# A Minibinder Against an Actinomycete Acyl Carrier Protein

The starting design was a helical minibinder of 89 residues, set against an acyl carrier protein from Actinomycetes.

Target sequence: MGLGVPSRDEVAQQFERLLSGAVGRDVVDRWAGRFFVEDVDVADPVVWRALGRLYGIDLLDGPGGEYLHGLDQVAEWLSELRAGDGRL

Starting design: PLSEKERIEKAAAIPVAMLDFHPEVAKNAELIAELAASRAKKALGKDVKVLRKFADEFIKELRKKYPGLSEEKIEEAEEFLNEKIDALQ

Predicted complex (target, then binder):
Amino acid sequence: MGLGVPSRDEVAQQFERLLSGAVGRDVVDRWAGRFFVEDVDVADPVVWRALGRLYGIDLLDGPGGEYLHGLDQVAEWLSELRAGDGRL
Amino acid sequence: PLSEKERIEKAAAIPVAMLDFHPEVAKNAELIAELAASRAKKALGKDVKVLRKFADEFIKELRKKYPGLSEEKIEEAEEFLNEKIDALQ
Repeated sequence: MGLGVPSRDEVAQQFERLLSGAVGRDVVDRWAGRFFVEDVDVADPVVWRALGRLYGIDLLDGPGGEYLHGLDQVAEWLSELRAGDGRL
Repeated sequence: PLSEKERIEKAAAIPVAMLDFHPEVAKNAELIAELAASRAKKALGKDVKVLRKFADEFIKELRKKYPGLSEEKIEEAEEFLNEKIDALQ
């Protein structure tokens, strides 16, 4: 059985867990990456953009550097995801 | 099942697609190479012969999808990527 399409709420939960520290960046990166590696057809462009932002969330700004995207950026992306839901 | 060529082509497309979501990476040749190498090893393993074919395909796809990147930046990224692959020998 193939990987299903996540809802906006399911993606938002990943952002929330990342911000609270409940899961590490490597876990979220792997979760999001499955949708890209398995070529999942995510029709909602807001969800797709959010998944793309999470895929690579563990990237560093150079060897031994800080994360490319800090938690302030992560929080902003979650707000953008939720704003897409709020404009219905 | 996918052939080796098809696996390499699919793997090369992934980091190029990721640049759409992480534009900061596209500004830095070493980050471009680090992203490509990281995803290549996850998709294809650490066989240097396979990864060299990946590097050729990745650079071709990068030029195709990001024509605004300067040739100097692309060549620099290629140099970093080949260095990372050679370090696996």

The binder's first helix laid Ile14 and Met18 against target Tyr55 and placed Phe21 among target Phe36, Trp48, Arg49 and Gly52. Binder Lys10 and His22 hydrogen-bonded to the target backbone. From the binder's third helix, Arg39 and Lys42 reached an acidic patch formed by target Asp29 and Asp58.

All structures and effects were derived by computation, not by experiment. Each step mutated the parent, meaning the best design so far, and only an improved variant replaced it.

## Step 1: p.Lys10Glu/p.His22Phe/p.Arg39Trp/p.Lys42Ala

Binder Lys10 had hydrogen-bonded to the backbone of target Val37, and loop residue His22 to target His69 and the Gly52 and Tyr55 backbone. Arg39 and Lys42 had formed salt bridges with the acidic patch. Predicted binding strength for the variant was far lower than for the parent. No reliable pose emerged, plausibly because so many polar contacts were removed together.

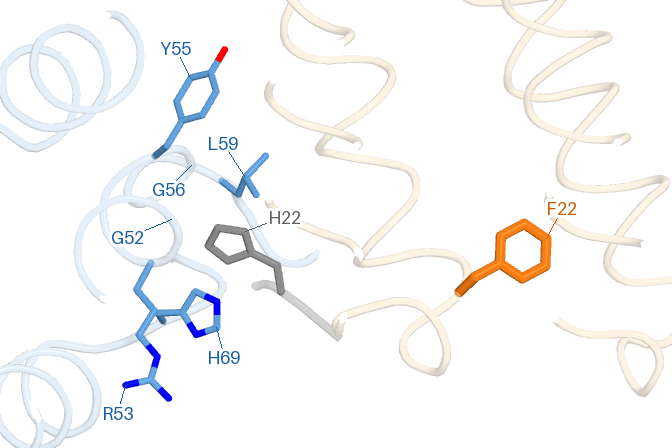
Binder p.His22Phe overlaid on the parent's pose, with the old side chain gray, the new one orange, and target residues including Gly52, Tyr55 and His69 blue. Here and below, any dashes link polar atoms that lie close in one sampled model; some don't hold up in repeat predictions, and the text doesn't count them.

## Step 2: p.Glu34Ile

Glu34, in the binder's third helix, had made no lasting target contact. For isoleucine, the computed binding verdict was unfavorable. The new side chain rested against target Gly62 and Pro63, an added contact that did not explain the decline.

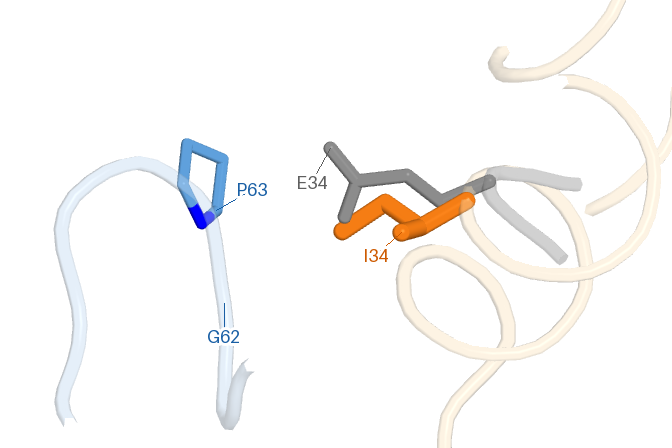
Binder p.Glu34Ile with target Gly62 and Pro63.

## Step 3: p.Phe21Tyr/p.Arg39Thr

Binder Phe21 had contacted target Phe36, Trp48, Arg49 and Gly52, while Arg39 had engaged target Asp29, Asp58 and Tyr55. In the modelled complex, the pair was strongly affinity-reducing. Tyr21 hydrogen-bonded to target Trp48 but left Phe36, Thr39 only grazed target Tyr55, and binder His22 lost target Leu59. The new hydrogen bond apparently could not repay the lost packing and salt bridges.

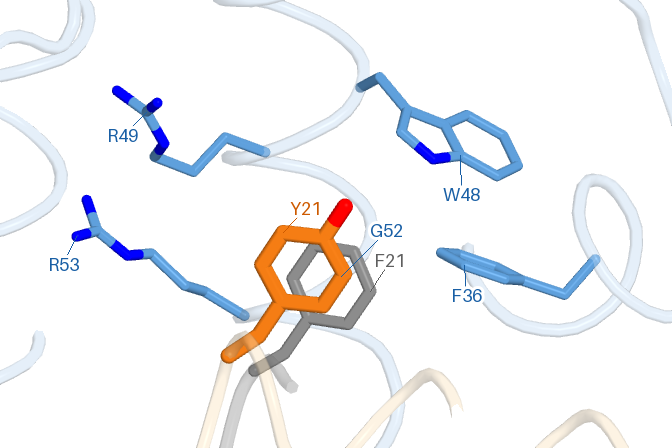
Binder p.Phe21Tyr with target Phe36, Trp48, Arg49, Gly52 and Arg53.

## Step 4: p.Arg39Gln

Glutamine replaced binder Arg39, which had paired with the target aspartates and leaned on Tyr55. The mutation pushed predicted binding downward. Gln39 scarcely reached target Tyr55, suggesting that a neutral polar side chain surrendered the salt bridges without supplying packing in return.

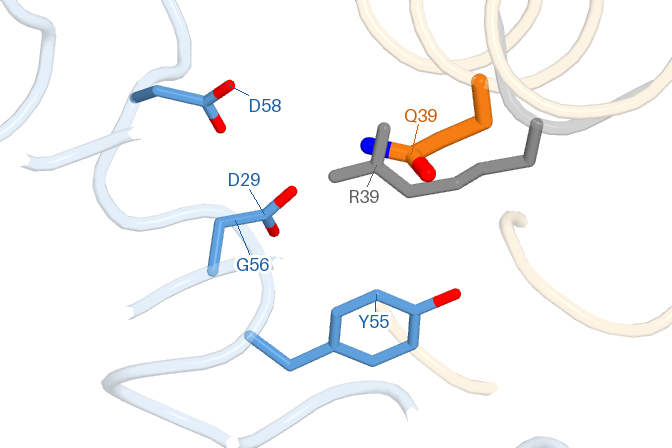
Binder p.Arg39Gln with target Asp29, Tyr55 and Asp58.

## Step 5: p.Asn28Ser/p.Arg39Met/p.Lys46Arg/p.Asp56Lys

Of these binder residues, only Arg39 had steadily touched the target, at Asp29, Asp58 and Tyr55. Asn28 and Lys46 lay in loops, and Asp56 in the fourth helix. Modelled binding strength was higher than for the parent, and all four mutations were carried forward.

Met39 lay against target Tyr55 without salt bridges, and the other new residues made no steady contact. Binder Met18 gained target Phe36, while His22 lost target Leu59. A flexible nonpolar chain may have suited the tyrosine ring, although this step isolated no single mutation.

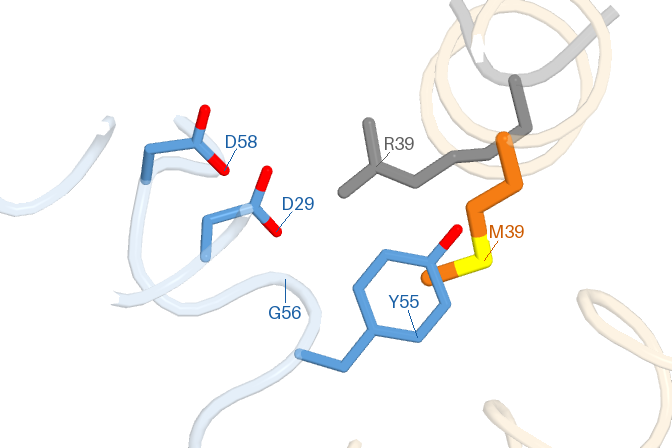
Binder p.Arg39Met with target Asp29, Tyr55 and Asp58.

## Step 6: p.Phe21Asp/p.Lys42Tyr

Binder Phe21 had rested on target Trp48, Arg49 and Gly52, and Lys42 had paired with target Asp29 and touched Tyr55. The predicted verdict on binding was strongly unfavorable. The complex could not be placed with confidence. Putting a carboxylate in an aromatic site and removing a salt bridge were both likely costs.

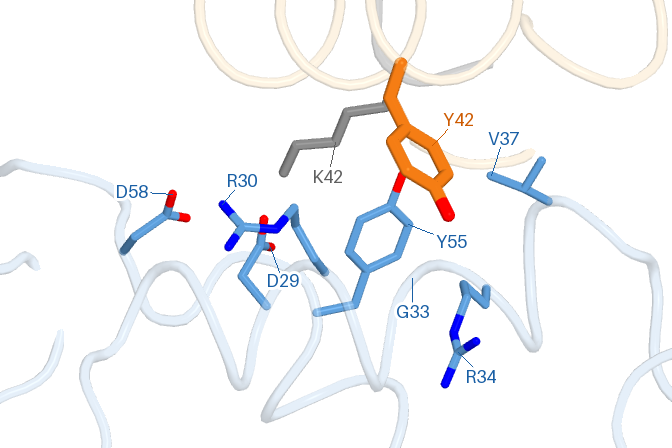
Binder p.Lys42Tyr overlaid on the parent's pose, with target residues including Asp29, Tyr55 and Asp58.

## Step 7: p.Asp20Gly/p.Leu35Arg

Asp20, in the binder's first helix, had lacked a steady target partner, whereas Leu35, in the third, had contacted target Leu59. The variant was predicted to reduce affinity sharply. Its binding geometry was uncertain. Glycine may have loosened the helix, and arginine may have matched the target leucine poorly.

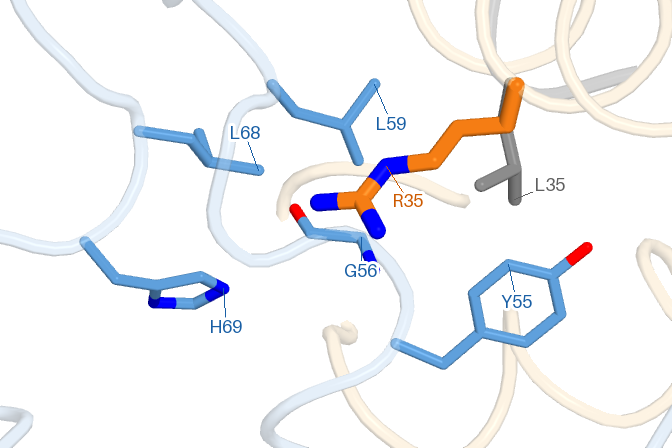
Binder p.Leu35Arg overlaid on the parent's pose, with target Tyr55, Gly56, Leu59, Leu68 and His69.

## Step 8: p.Met39Lys

Binder Met39 had lain against target Tyr55. Lysine moved computed binding downward. It kept that contact and restored salt bridges to target Asp29 and Asp58, but binder Met18 lost target Phe36. The ion pairs may not have repaid the cost of stripping water from the charges and disturbing nearby packing.

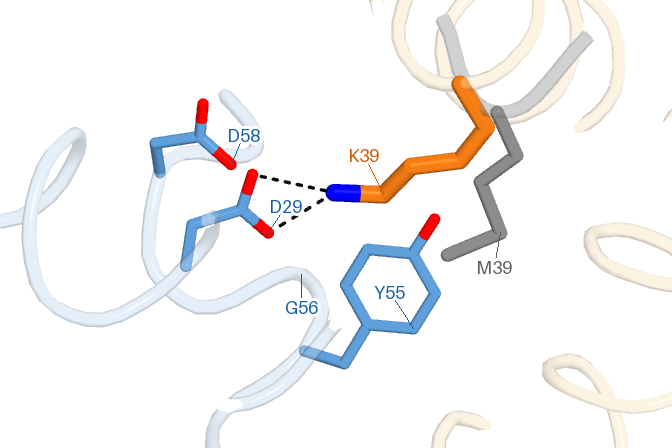
Binder p.Met39Lys with target Asp29, Tyr55 and Asp58.

## Step 9: p.Leu31Tyr

Leu31, in the binder's third helix, had only brushed target loop residues Leu60, Asp61, Gly62 and Leu68. Expected binding strength with tyrosine fell far below the parent's. Tyr31 pressed against target Asp61 and Gly62, hydrogen-bonding to the former and to the backbone of the latter. Binder Phe21 gained target Phe36, but Lys10 lost target Asp39. The larger ring may have shifted the binder, though the contacts alone did not explain so large a loss.

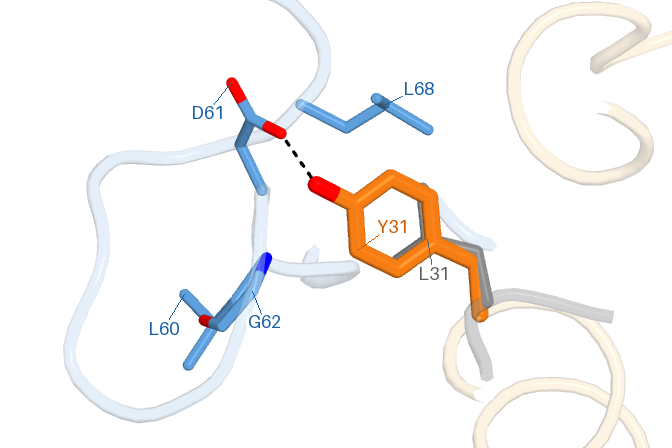
Binder p.Leu31Tyr with target Leu60, Asp61, Gly62 and Leu68.

## Step 10: p.Ile14Leu/p.Phe21Pro

In the binder's first helix, Ile14 had touched target Phe36, and Phe21 target Trp48, Arg49 and Gly52. For this pair, the modelled binding verdict was very unfavorable. No dependable pose resulted. Proline removed both the aromatic ring and a backbone hydrogen-bond donor, a likely cost that could not be separated from the leucine's effect.

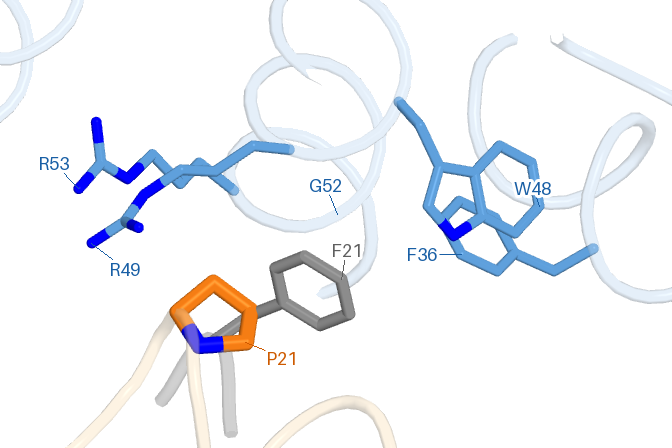
Binder p.Phe21Pro with target Phe36, Trp48, Arg49, Gly52 and Arg53.

## Step 11: p.Glu24Ala/p.Glu30Arg/p.Leu35Phe/p.Lys42Tyr

Glu24, in the binder's second helix, had grazed target Leu68 and His69. In the third, Glu30 had grazed target Pro63, Leu35 had met target Leu59, and Lys42 target Asp29 and Tyr55. The combination was computed to be severely affinity-reducing. Its placement was unresolved, perhaps through aromatic crowding or loss of the lysine's salt bridge.

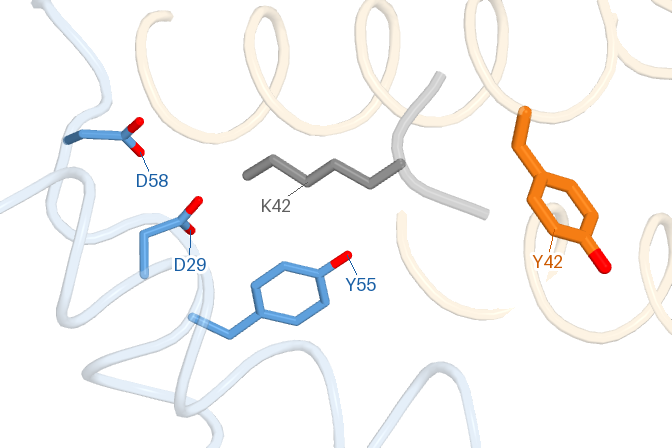
Binder p.Lys42Tyr overlaid on the parent's pose, with target Asp29, Tyr55 and Asp58.

## Step 12: p.Val25Leu/p.Lys42Phe

Val25, in the binder's second helix, had lightly touched target Leu59 and Leu68, while Lys42 had engaged target Asp29 and Tyr55. The mutations drove predicted binding steeply downward. No trustworthy arrangement was found. An aromatic ring probably served the acidic patch poorly, but the larger residue at binder position 25 could also have contributed.

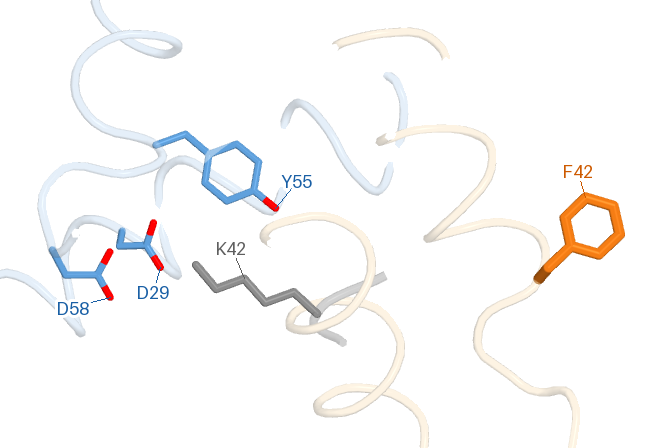
Binder p.Lys42Phe overlaid on the parent's pose, with target Asp29, Tyr55 and Asp58.

## Step 13: p.Phe21Tyr

This mutation added only a hydroxyl to binder Phe21, which had contacted target Trp48, Arg49 and Gly52. Predicted binding strength was lower than for the parent. Tyr21 kept target Arg49 and Gly52 but exchanged Trp48 for Arg53, and binder Met18 gained target Gly52. The site appeared to prefer a wholly nonpolar ring against the tryptophan.

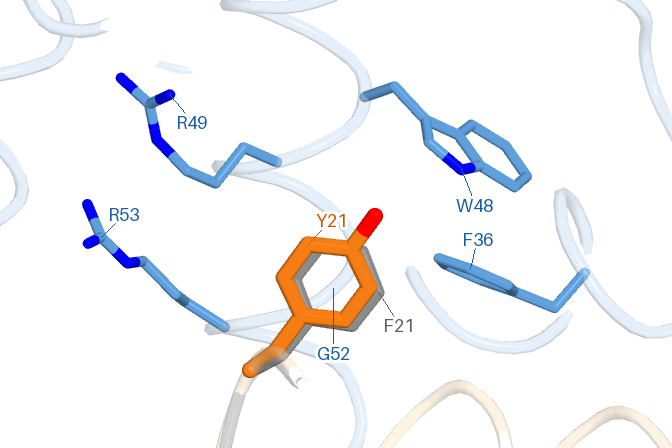
Binder p.Phe21Tyr with target Phe36, Trp48, Arg49, Gly52 and Arg53.

## Step 14: p.Ala17Gln/p.Tyr66Arg

Neither Ala17, in the binder's first helix, nor its loop residue Tyr66 had maintained a target contact. The computed binding verdict was favorable, and the variant became the parent.

Gln17 reached target Phe36, while Arg66 had no steady target partner. Binder Phe21 also regained Phe36, Met18 gained target Gly52, and Lys10 recovered its hydrogen bond to the target Val37 backbone. The longer side chain may have helped seat the first helix, although the two mutations were not tested separately.

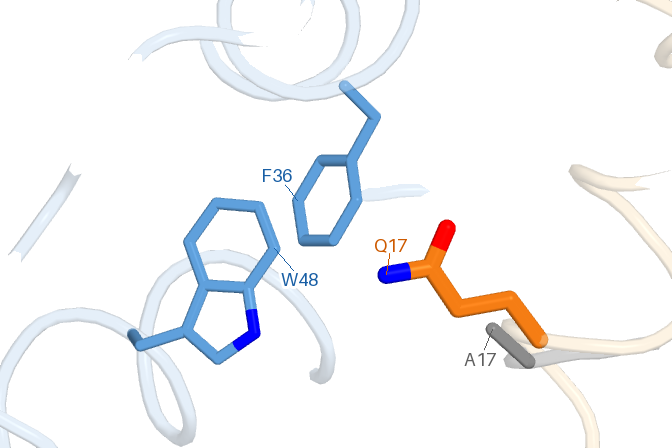
Binder p.Ala17Gln with target Phe36 and Trp48.

## Step 15: p.Phe21Leu/p.His22Ser/p.Glu34Tyr/p.Lys42His

Binder Phe21 had occupied the site around target Trp48, and His22 had hydrogen-bonded to target Gly52, Tyr55 and His69. Glu34 had touched target Leu59, and Lys42 had paired with target Asp29 and Asp58. The variant was expected to reduce affinity greatly. It gave no convincing pose, possibly because shorter side chains at binder positions 21, 22 and 42 could not reproduce the old contacts.

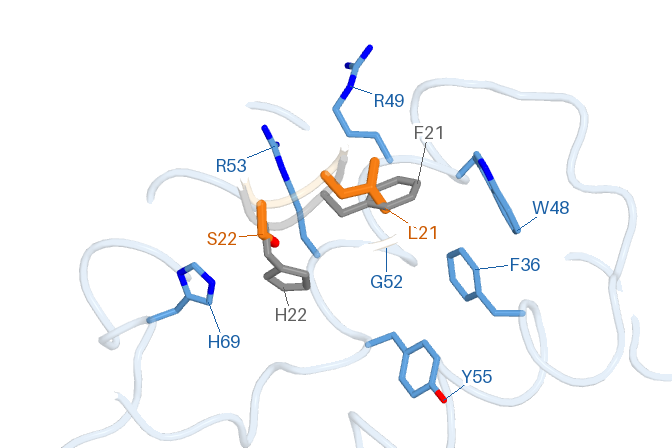
Binder p.Phe21Leu/p.His22Ser overlaid on the parent's pose, with target residues including Trp48, Gly52, Tyr55 and His69.

## Step 16: p.Met18Gln/p.Glu24Phe/p.Glu30Asp/p.Leu31Lys

Binder Met18 had spanned target Phe36, Gly52 and Tyr55, and Glu24 had touched target Leu68 and hydrogen-bonded to His69. Glu30 and Leu31 had merely skimmed the target's long loop. Together the mutations sent modelled binding sharply downward. The pose was indeterminate. Likely costs included a polar amide between the target's aromatic rings and the loss of the glutamate's hydrogen bond.

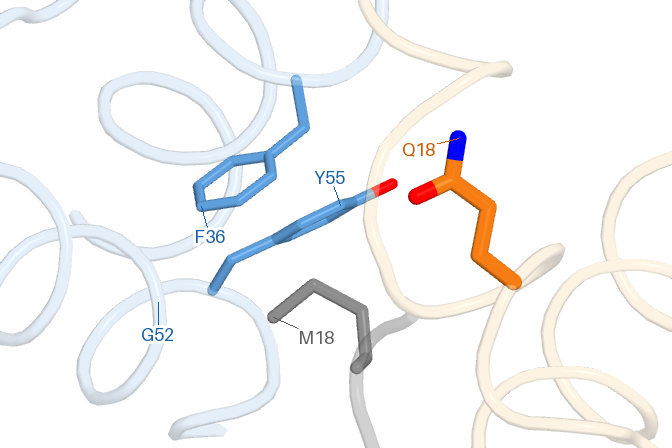
Binder p.Met18Gln overlaid on the parent's pose, with target Phe36, Gly52 and Tyr55.

## Step 17: p.Pro15Ala

Pro15, within the binder's first helix, had made no persistent target contact. Predicted binding strength with alanine exceeded the parent's, and the mutation was kept.

Ala15 made no steady contact either, but binder Lys10 gained packing against target Val37 and a salt bridge to Asp39. Binder Leu31 settled on target Asp61, while Glu34 left target Leu59. Replacing proline probably allowed a more regular helix that presented its interface residues better.

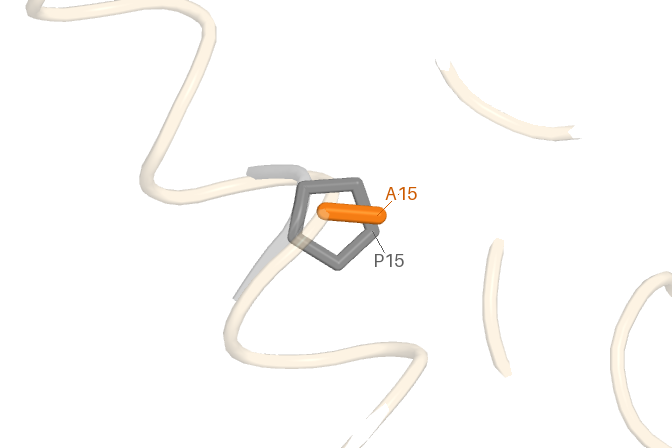
Binder p.Pro15Ala, with no target residue near enough to be drawn.

## The final design and the target's preferences

The best design came from step 17 and was predicted to bind far better than the start. It carried p.Pro15Ala/p.Ala17Gln/p.Asn28Ser/p.Arg39Met/p.Lys46Arg/p.Asp56Lys/p.Tyr66Arg.

Final design: PLSEKERIEKAAAIAVQMLDFHPEVAKSAELIAELAASMAKKALGRDVKVLRKFAKEFIKELRKKRPGLSEEKIEEAEEFLNEKIDALQ

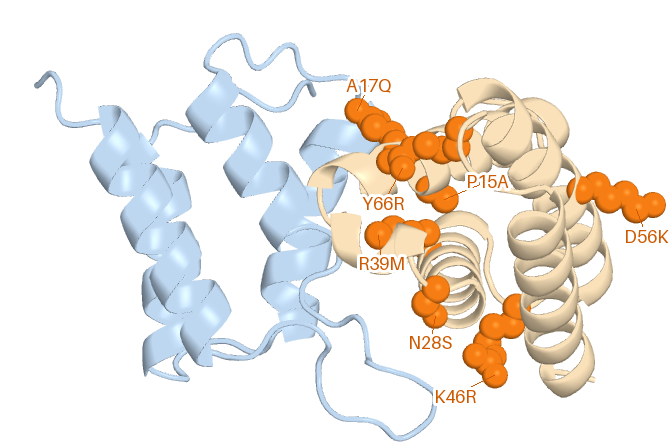
The final complex, with the target pale blue, the binder pale orange and side chains that differ from the start as orange spheres.

In this confidently modelled interface, the predictions favored a first helix presenting Ile14, Gln17, Met18 and Phe21 to the surface around target Phe36, Trp48 and Tyr55. Single mutations supported phenylalanine over tyrosine at binder position 21, alanine over proline at 15, and methionine over lysine at 39, beside target Tyr55. Binder Leu31 and Leu35 supplied modest packing against target Asp61 and Leu59.

Polar contacts bordered this core: binder Lys10 with target Val37 and Asp39, His22 with the target backbone and His69, Glu24 with target His69, and Lys42 with target Asp29 and Asp58. The predictions favored keeping these residues, along with Met18 and Leu35, although each was changed only in combination.

They disfavored glutamine at binder position 39, tyrosine at 31, isoleucine at 34, and every variant that replaced Phe21 or Lys42. An extra hydrogen bond or salt bridge did not ensure stronger predicted binding, and keeping the first helix packed against the target's aromatic surface appeared to matter more.